# Reshaping a minibinder for the sulfur relay protein TusB/DsrH

The target is TusB/DsrH, a sulfur relay protein from Acinetobacter. The site spans several of its strands and neighbouring helices, and a 63-residue minibinder lies across it using two helices of its own.

Target sequence: MNKKTLIIIQAPYSNLAKVWSELYQFALVDDPIVIMGEALLTVPDEIFNNYRNIYCLDSDVNLLNQTNHTQINILQYSDFADLILEFNHCITLK

Starting binder sequence: PSKLGISPEDFLQLMNDALVGLADDLFPNGPNSPKNRKEFKRKVATLKTISDIVMEAFEKEAQ

The binder's first helix crosses the target's Ile8, Met36, Leu57 and Phe80, passing the polar Gln10 and Asp60. Its second follows the target helix bearing Tyr77, Ala81, Ile84 and Leu85.

Every structure and binding outcome here is a computer prediction, not a measurement. Each round mutates the best binder so far, called the reference, and is compared with it.

## Round 1: Positions 12 and 27

Mutating leucine 12 to alanine and phenylalanine 27 to serine greatly reduces predicted binding. The binder's Phe27 rests against the target's Ile84, Asn88, His89 and Cys90, whereas serine only grazes target Cys90 and Thr92. The binder adopts a different pose, with position 12 moving from the fringe of target Ser59 onto Tyr77. Losing the ring is a plausible cause, though the two mutations are not separated.

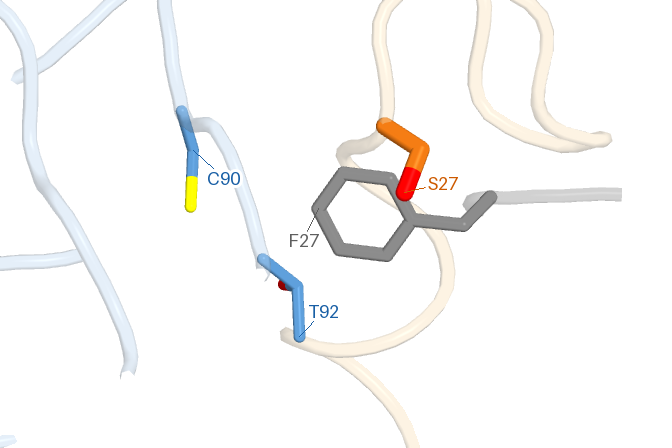
Phenylalanine 27 to serine, with the old binder laid onto the new pose: old side chain gray, new one orange, and target Cys90 and Thr92 blue. Each close-up shows one of several predicted models, with close polar atoms joined by dashes; the text counts only contacts that most of the models share.

## Round 2: Position 17

With aspartate 17 to serine, the design scores far below the reference. The binder's Asp17 hydrogen bonds to target Gln10, and the variant cannot be placed reliably on the target. In this sequence, the shorter serine may struggle to keep that link.

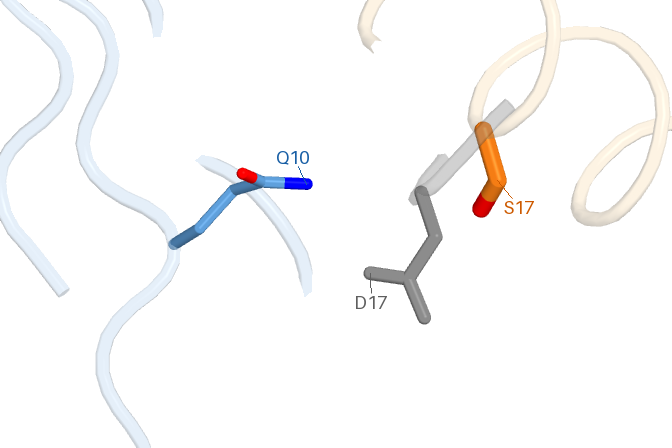
Aspartate 17 to serine, beside target Gln10.

## Round 3: Positions 16 and 40

Asparagine 16 to aspartate, paired with phenylalanine 40 to asparagine, is predicted to be very harmful. The binder's Asn16 touches target Met36 and hydrogen bonds to Asp60, while its Phe40 covers target Ala81, Ile84 and Leu85. No dependable pose emerges for the variant. Charge repulsion from target Asp60 could be responsible, as could a polar amide facing a greasy patch.

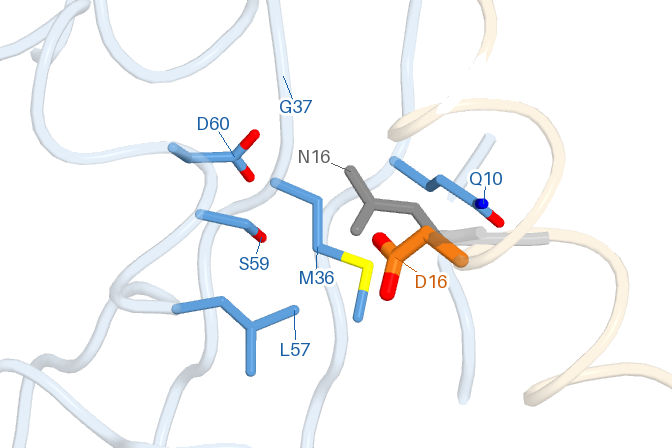
Asparagine 16 to aspartate, laid onto the earlier pose near target Met36, Leu57 and Asp60.

## Round 4: Positions 19 and 47

After mutating leucine 19 to valine and leucine 47 to tryptophan, the modelled interface deteriorates sharply. Both leucines lean on target Tyr77, and the binder's Leu19 also reaches target Leu57 and Phe80. The variant's placement is uncertain, but valine may be too short for its space, or tryptophan too bulky for its own.

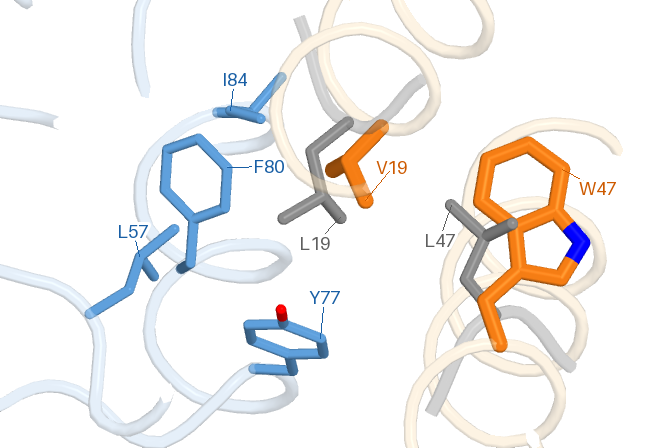
Leucine 19 to valine and leucine 47 to tryptophan, with target Leu57, Tyr77, Phe80 and Ile84.

## Round 5: Position 16

Asparagine 16 to glutamate improves predicted binding. The longer side chain keeps its contact with target Met36 and adds Leu57. It also gives up the hydrogen bond to target Asp60 and brings a like charge close to it, so the added packing presumably outweighs an electrostatic cost. The Glu16 design becomes the reference.

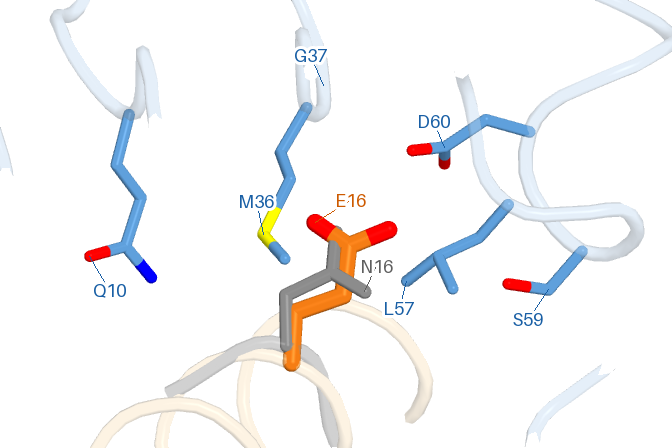
Asparagine 16 to glutamate, among target residues including Met36, Leu57 and Asp60.

## Round 6: Positions 12, 17, 27 and 41

This round combines leucine 12 to methionine, aspartate 17 to leucine, phenylalanine 27 to aspartate and lysine 41 to leucine. The variant is predicted to bind much more weakly, and it has no settled pose. Leucine side chains can make neither the hydrogen bond from position 17 to target Gln10 nor the salt bridge from position 41 to target Asp82. Aspartate also puts a charge where a ring lay against target Ile84 and Phe87. Any of these could contribute.

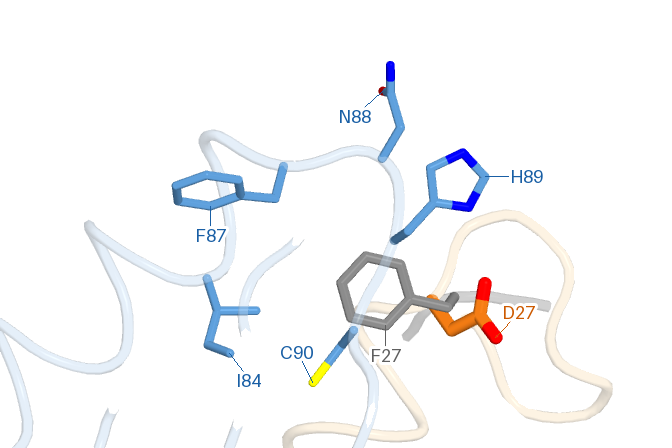
Phenylalanine 27 to aspartate, laid onto the earlier pose beside target Ile84, Phe87, Asn88, His89 and Cys90.

## Round 7: Positions 15, 16, 20 and 31

Methionine 15 to tyrosine, glutamate 16 to asparagine, valine 20 to leucine and proline 31 to tryptophan together score far below the reference. The new rings do find partners: binder Tyr15 hydrogen bonds to the backbone of target Tyr77, and binder Trp31 meets target Asn88 and His89.

But the pose shifts, and the binder's Asp17, Leu19 and Phe40 lose their contacts with target Gln10, Tyr77 and Ala81, respectively. The added bulk may displace the binder in a way that its new contacts cannot repay.

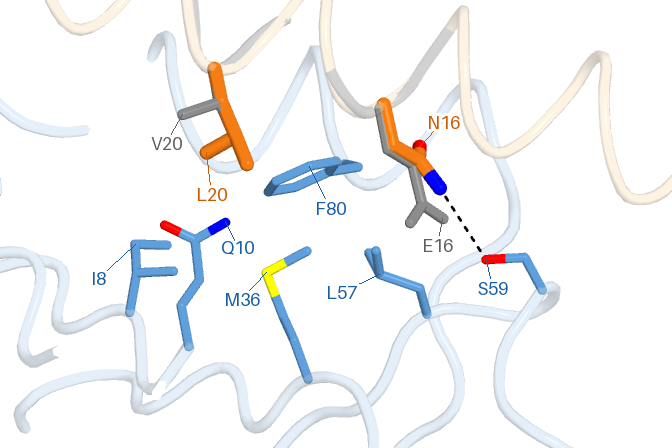
Glutamate 16 to asparagine and valine 20 to leucine, with the old binder laid onto the new pose near target Ile8, Met36, Leu57, Ser59 and Phe80.

## Round 8: Position 24

Aspartate 24 to glutamate leaves predicted binding essentially unchanged. On the first helix, aspartate just brushes target Thr92, while glutamate reaches far enough to hydrogen bond with it. The binder's Ala23 also picks up target Phe80. A new hydrogen bond often merely replaces one with water, which may explain the lack of benefit. The mutation is not kept.

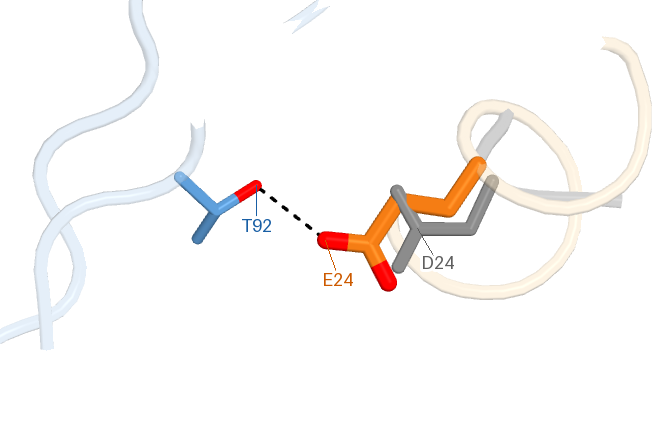
Aspartate 24 to glutamate, beside target Thr92.

## Round 9: Positions 17 and 51

Combining aspartate 17 to serine with serine 51 to leucine reduces predicted binding severely. In the reference, Asp17 bonds to target Gln10, and the second helix's Ser51 skims target Tyr77. The variant's new contacts cannot be read with confidence. Ser17 scored poorly alone in round 2, so this pair says little about the leucine.

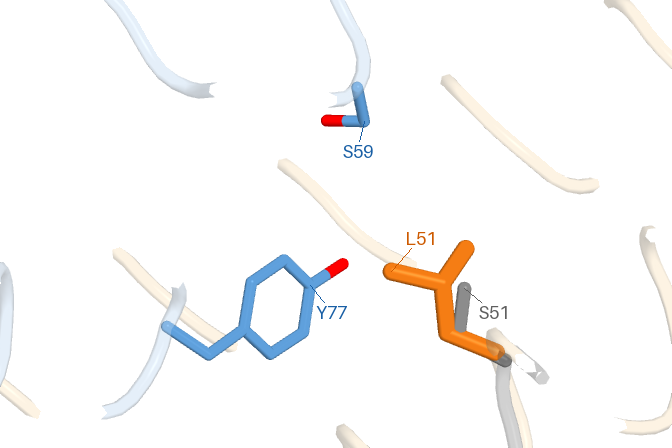
Serine 51 to leucine, laid onto the earlier pose beside target Ser59 and Tyr77.

## Round 10: Positions 16 and 21

With glutamate 16 to asparagine and glycine 21 to serine, the binder is predicted to bind far more weakly. Position 16 trades its packing against target Met36 and Leu57 for glancing contact with Leu57 and Ser59, which fits round 5. Binder position 21 has no lasting contact with the target in either form, so the contacts cannot explain any part it plays.

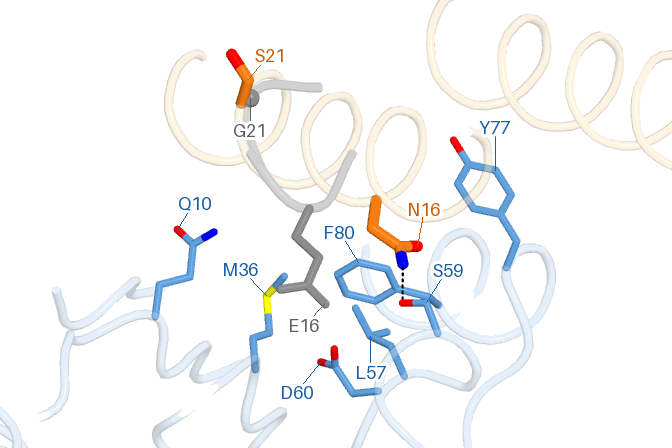
Glutamate 16 to asparagine and glycine 21 to serine, with target residues including Met36, Leu57, Ser59 and Asp60.

## Round 11: Positions 19, 37, 40 and 48

The mutations are leucine 19 to phenylalanine, arginine 37 to valine, phenylalanine 40 to asparagine and lysine 48 to methionine. The modelled interface deteriorates badly, leaving no trustworthy pose. Valine cannot reproduce the hydrogen bond from binder Arg37 to the backbone of target Leu85, and the ring covering that leucine is gone again. Binder positions 19 and 48 both adjoin target Tyr77, so the damage could have several sources.

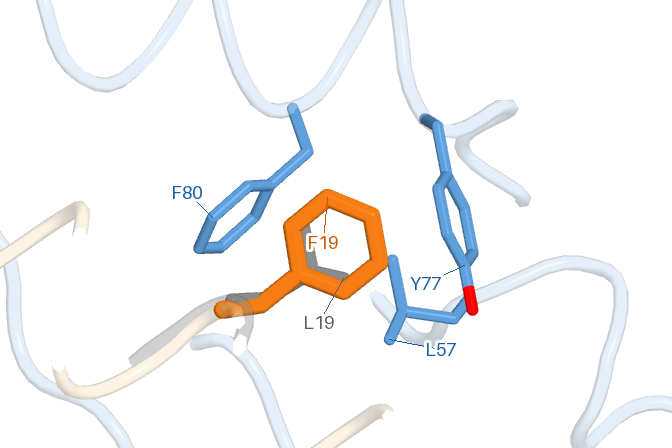
Leucine 19 to phenylalanine, laid onto the earlier pose among target Leu57, Tyr77 and Phe80.

## Round 12: Position 51

Serine 51 to leucine, now on its own, is predicted to be strongly harmful. The serine makes only marginal contact with target Tyr77, yet replacing it leaves the binder without a clear placement. The contacts do not explain so large an effect.

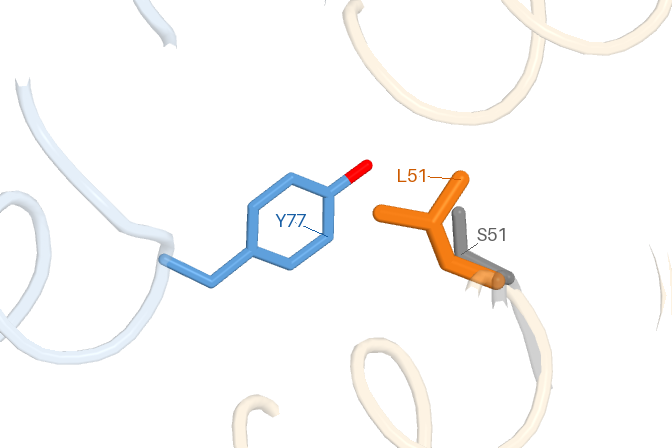
Serine 51 to leucine, laid onto the earlier pose next to target Tyr77.

## Round 13: Positions 23 and 48

A design carrying alanine 23 to valine and lysine 48 to serine scores above the reference. Where alanine reaches only target Ile84, valine also meets Phe80 and Cys90, suggesting that it fills spare hydrophobic space. The binder's Ser48 stays against target Tyr77, as the lysine did, and its Ser51 now settles there too. Binder Glu16 gains a hydrogen bond to the backbone of target Gly37. Neither mutation is tested alone, and both pass into the new reference.

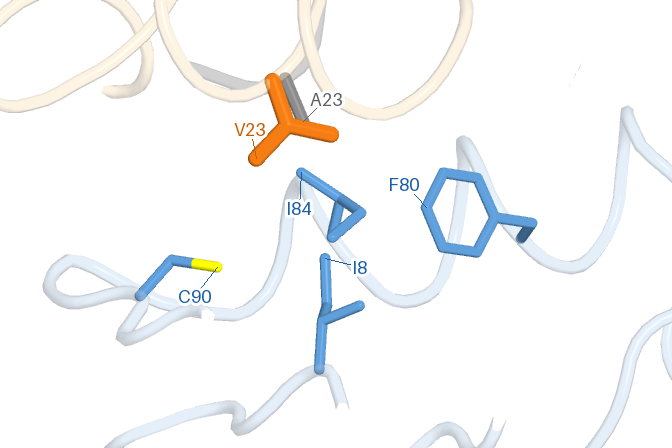
Alanine 23 to valine, with target Ile8, Phe80, Ile84 and Cys90.

## Round 14: Positions 20 and 40

Valine 20 to methionine plus phenylalanine 40 to valine sharply reduces predicted binding. The methionine keeps target Met36 but exchanges Gln10 for Ile8, and the smaller residue at binder position 40 no longer reaches target Ala81. Some packing is gained elsewhere, but the binder's Glu16 and Asp17 lose their hydrogen bonds to target Gly37 and Gln10. Although both replacements are hydrophobic, their sizes may disturb how the helices sit.

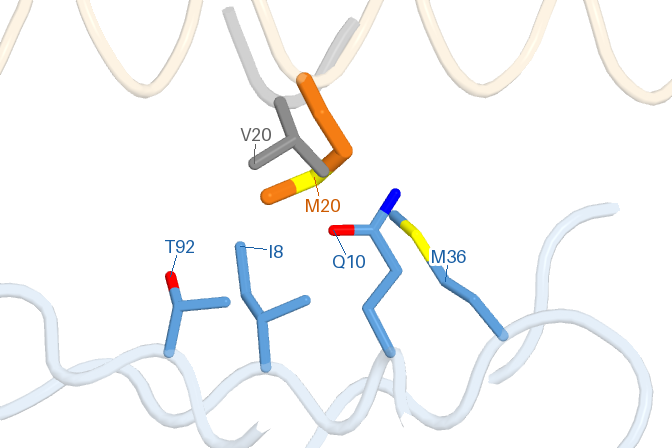
Valine 20 to methionine, with target Ile8, Gln10, Met36 and Thr92.

## Round 15: Positions 16, 17, 28 and 51

This round combines glutamate 16 to asparagine, aspartate 17 to serine, proline 28 to alanine and serine 51 to leucine. The variant is predicted to bind more tightly and becomes the reference.

The binder's Asn16 gives up target Leu57 and Gly37 but replaces the charge conflict at Asp60 with a hydrogen bond. Its Ser17 keeps the bond to target Gln10, its Leu51 spans target Ser59 and Tyr77, and its Leu19 regains target Leu57. Binder Ala28 loses proline's faint touch on target Asn88, though alanine generally suits a helix better.

Three of these mutations appeared earlier in variants that scored far below their references, Ser17 and Leu51 even as lone changes. Their effects seem to depend on context. Ala28, the round 13 mutations or the combination itself may let them fit, but nothing isolates the cause.

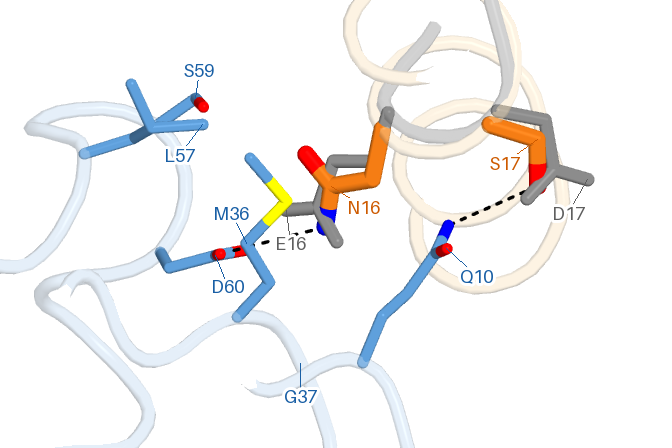
Glutamate 16 to asparagine and aspartate 17 to serine, near target Gln10, Met36, Gly37 and Asp60.

## Round 16: Positions 15, 19, 27 and 40

Methionine 15 to valine, leucine 19 to phenylalanine, phenylalanine 27 to tyrosine and phenylalanine 40 to threonine are together predicted to be very harmful. All four original side chains lie against the target, from Tyr77 across to Cys90, and the variant finds no reliable pose. Possible reasons include crowding at binder position 19, an awkward hydroxyl at 27 and lost coverage at 15 and 40.

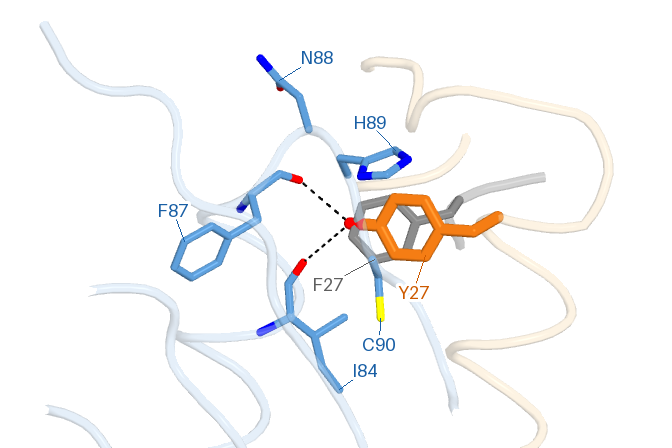
Phenylalanine 27 to tyrosine, with target Ile84, Phe87, Asn88, His89 and Cys90.

## The final design

The best design comes from round 15 and scores far above the start. Its net mutations are aspartate 17 to serine, alanine 23 to valine, proline 28 to alanine, lysine 48 to serine and serine 51 to leucine. Its interface is predicted with confidence, though real binding remains untested.

Final binder sequence: PSKLGISPEDFLQLMNSALVGLVDDLFANGPNSPKNRKEFKRKVATLSTILDIVMEAFEKEAQ

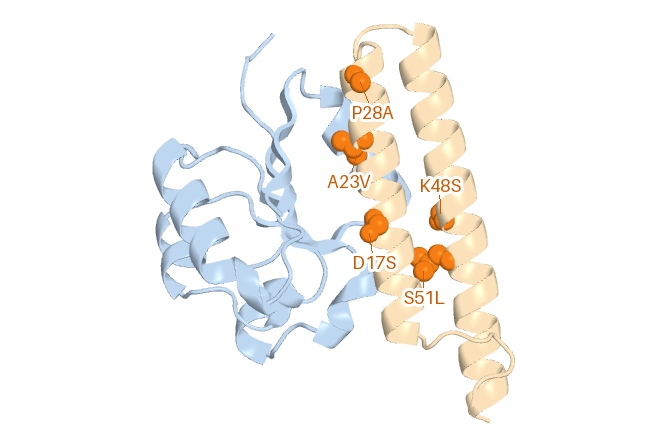
The final complex, with the target pale blue, the binder pale orange and side chains that differ from the start as orange spheres.

## What this target wants from a binder

The predictions favor a closely fitted hydrophobic face. On the binder's first helix, that means leucine at 19 against target Leu57, Tyr77 and Phe80, compact valines at 20 and 23, and phenylalanine at 27 against target Ile84 and Phe87 through Cys90. On the second, it means phenylalanine at 40 over target Ala81, Ile84 and Leu85, with binder Val44, Leu47, Ser48 and Leu51 gathered around target Tyr77.

Polar contacts border this face. The favored designs hydrogen bond to target Gln10 from position 17, using aspartate or, in the final context, serine. Position 16 takes glutamate for packing or asparagine for a bond to target Asp60, depending on the surrounding sequence. These designs also keep binder Arg37 bonded to the backbone of target Leu85 and binder Lys41 paired with target Asp82.

The predictions argue against small or polar replacements at binder positions 27 and 40, resizing 19 and enlarging 20, although all of these were tried alongside other mutations. They also caution against moving Ser17 or Leu51 into another design individually, since each is favored here only as part of a combination.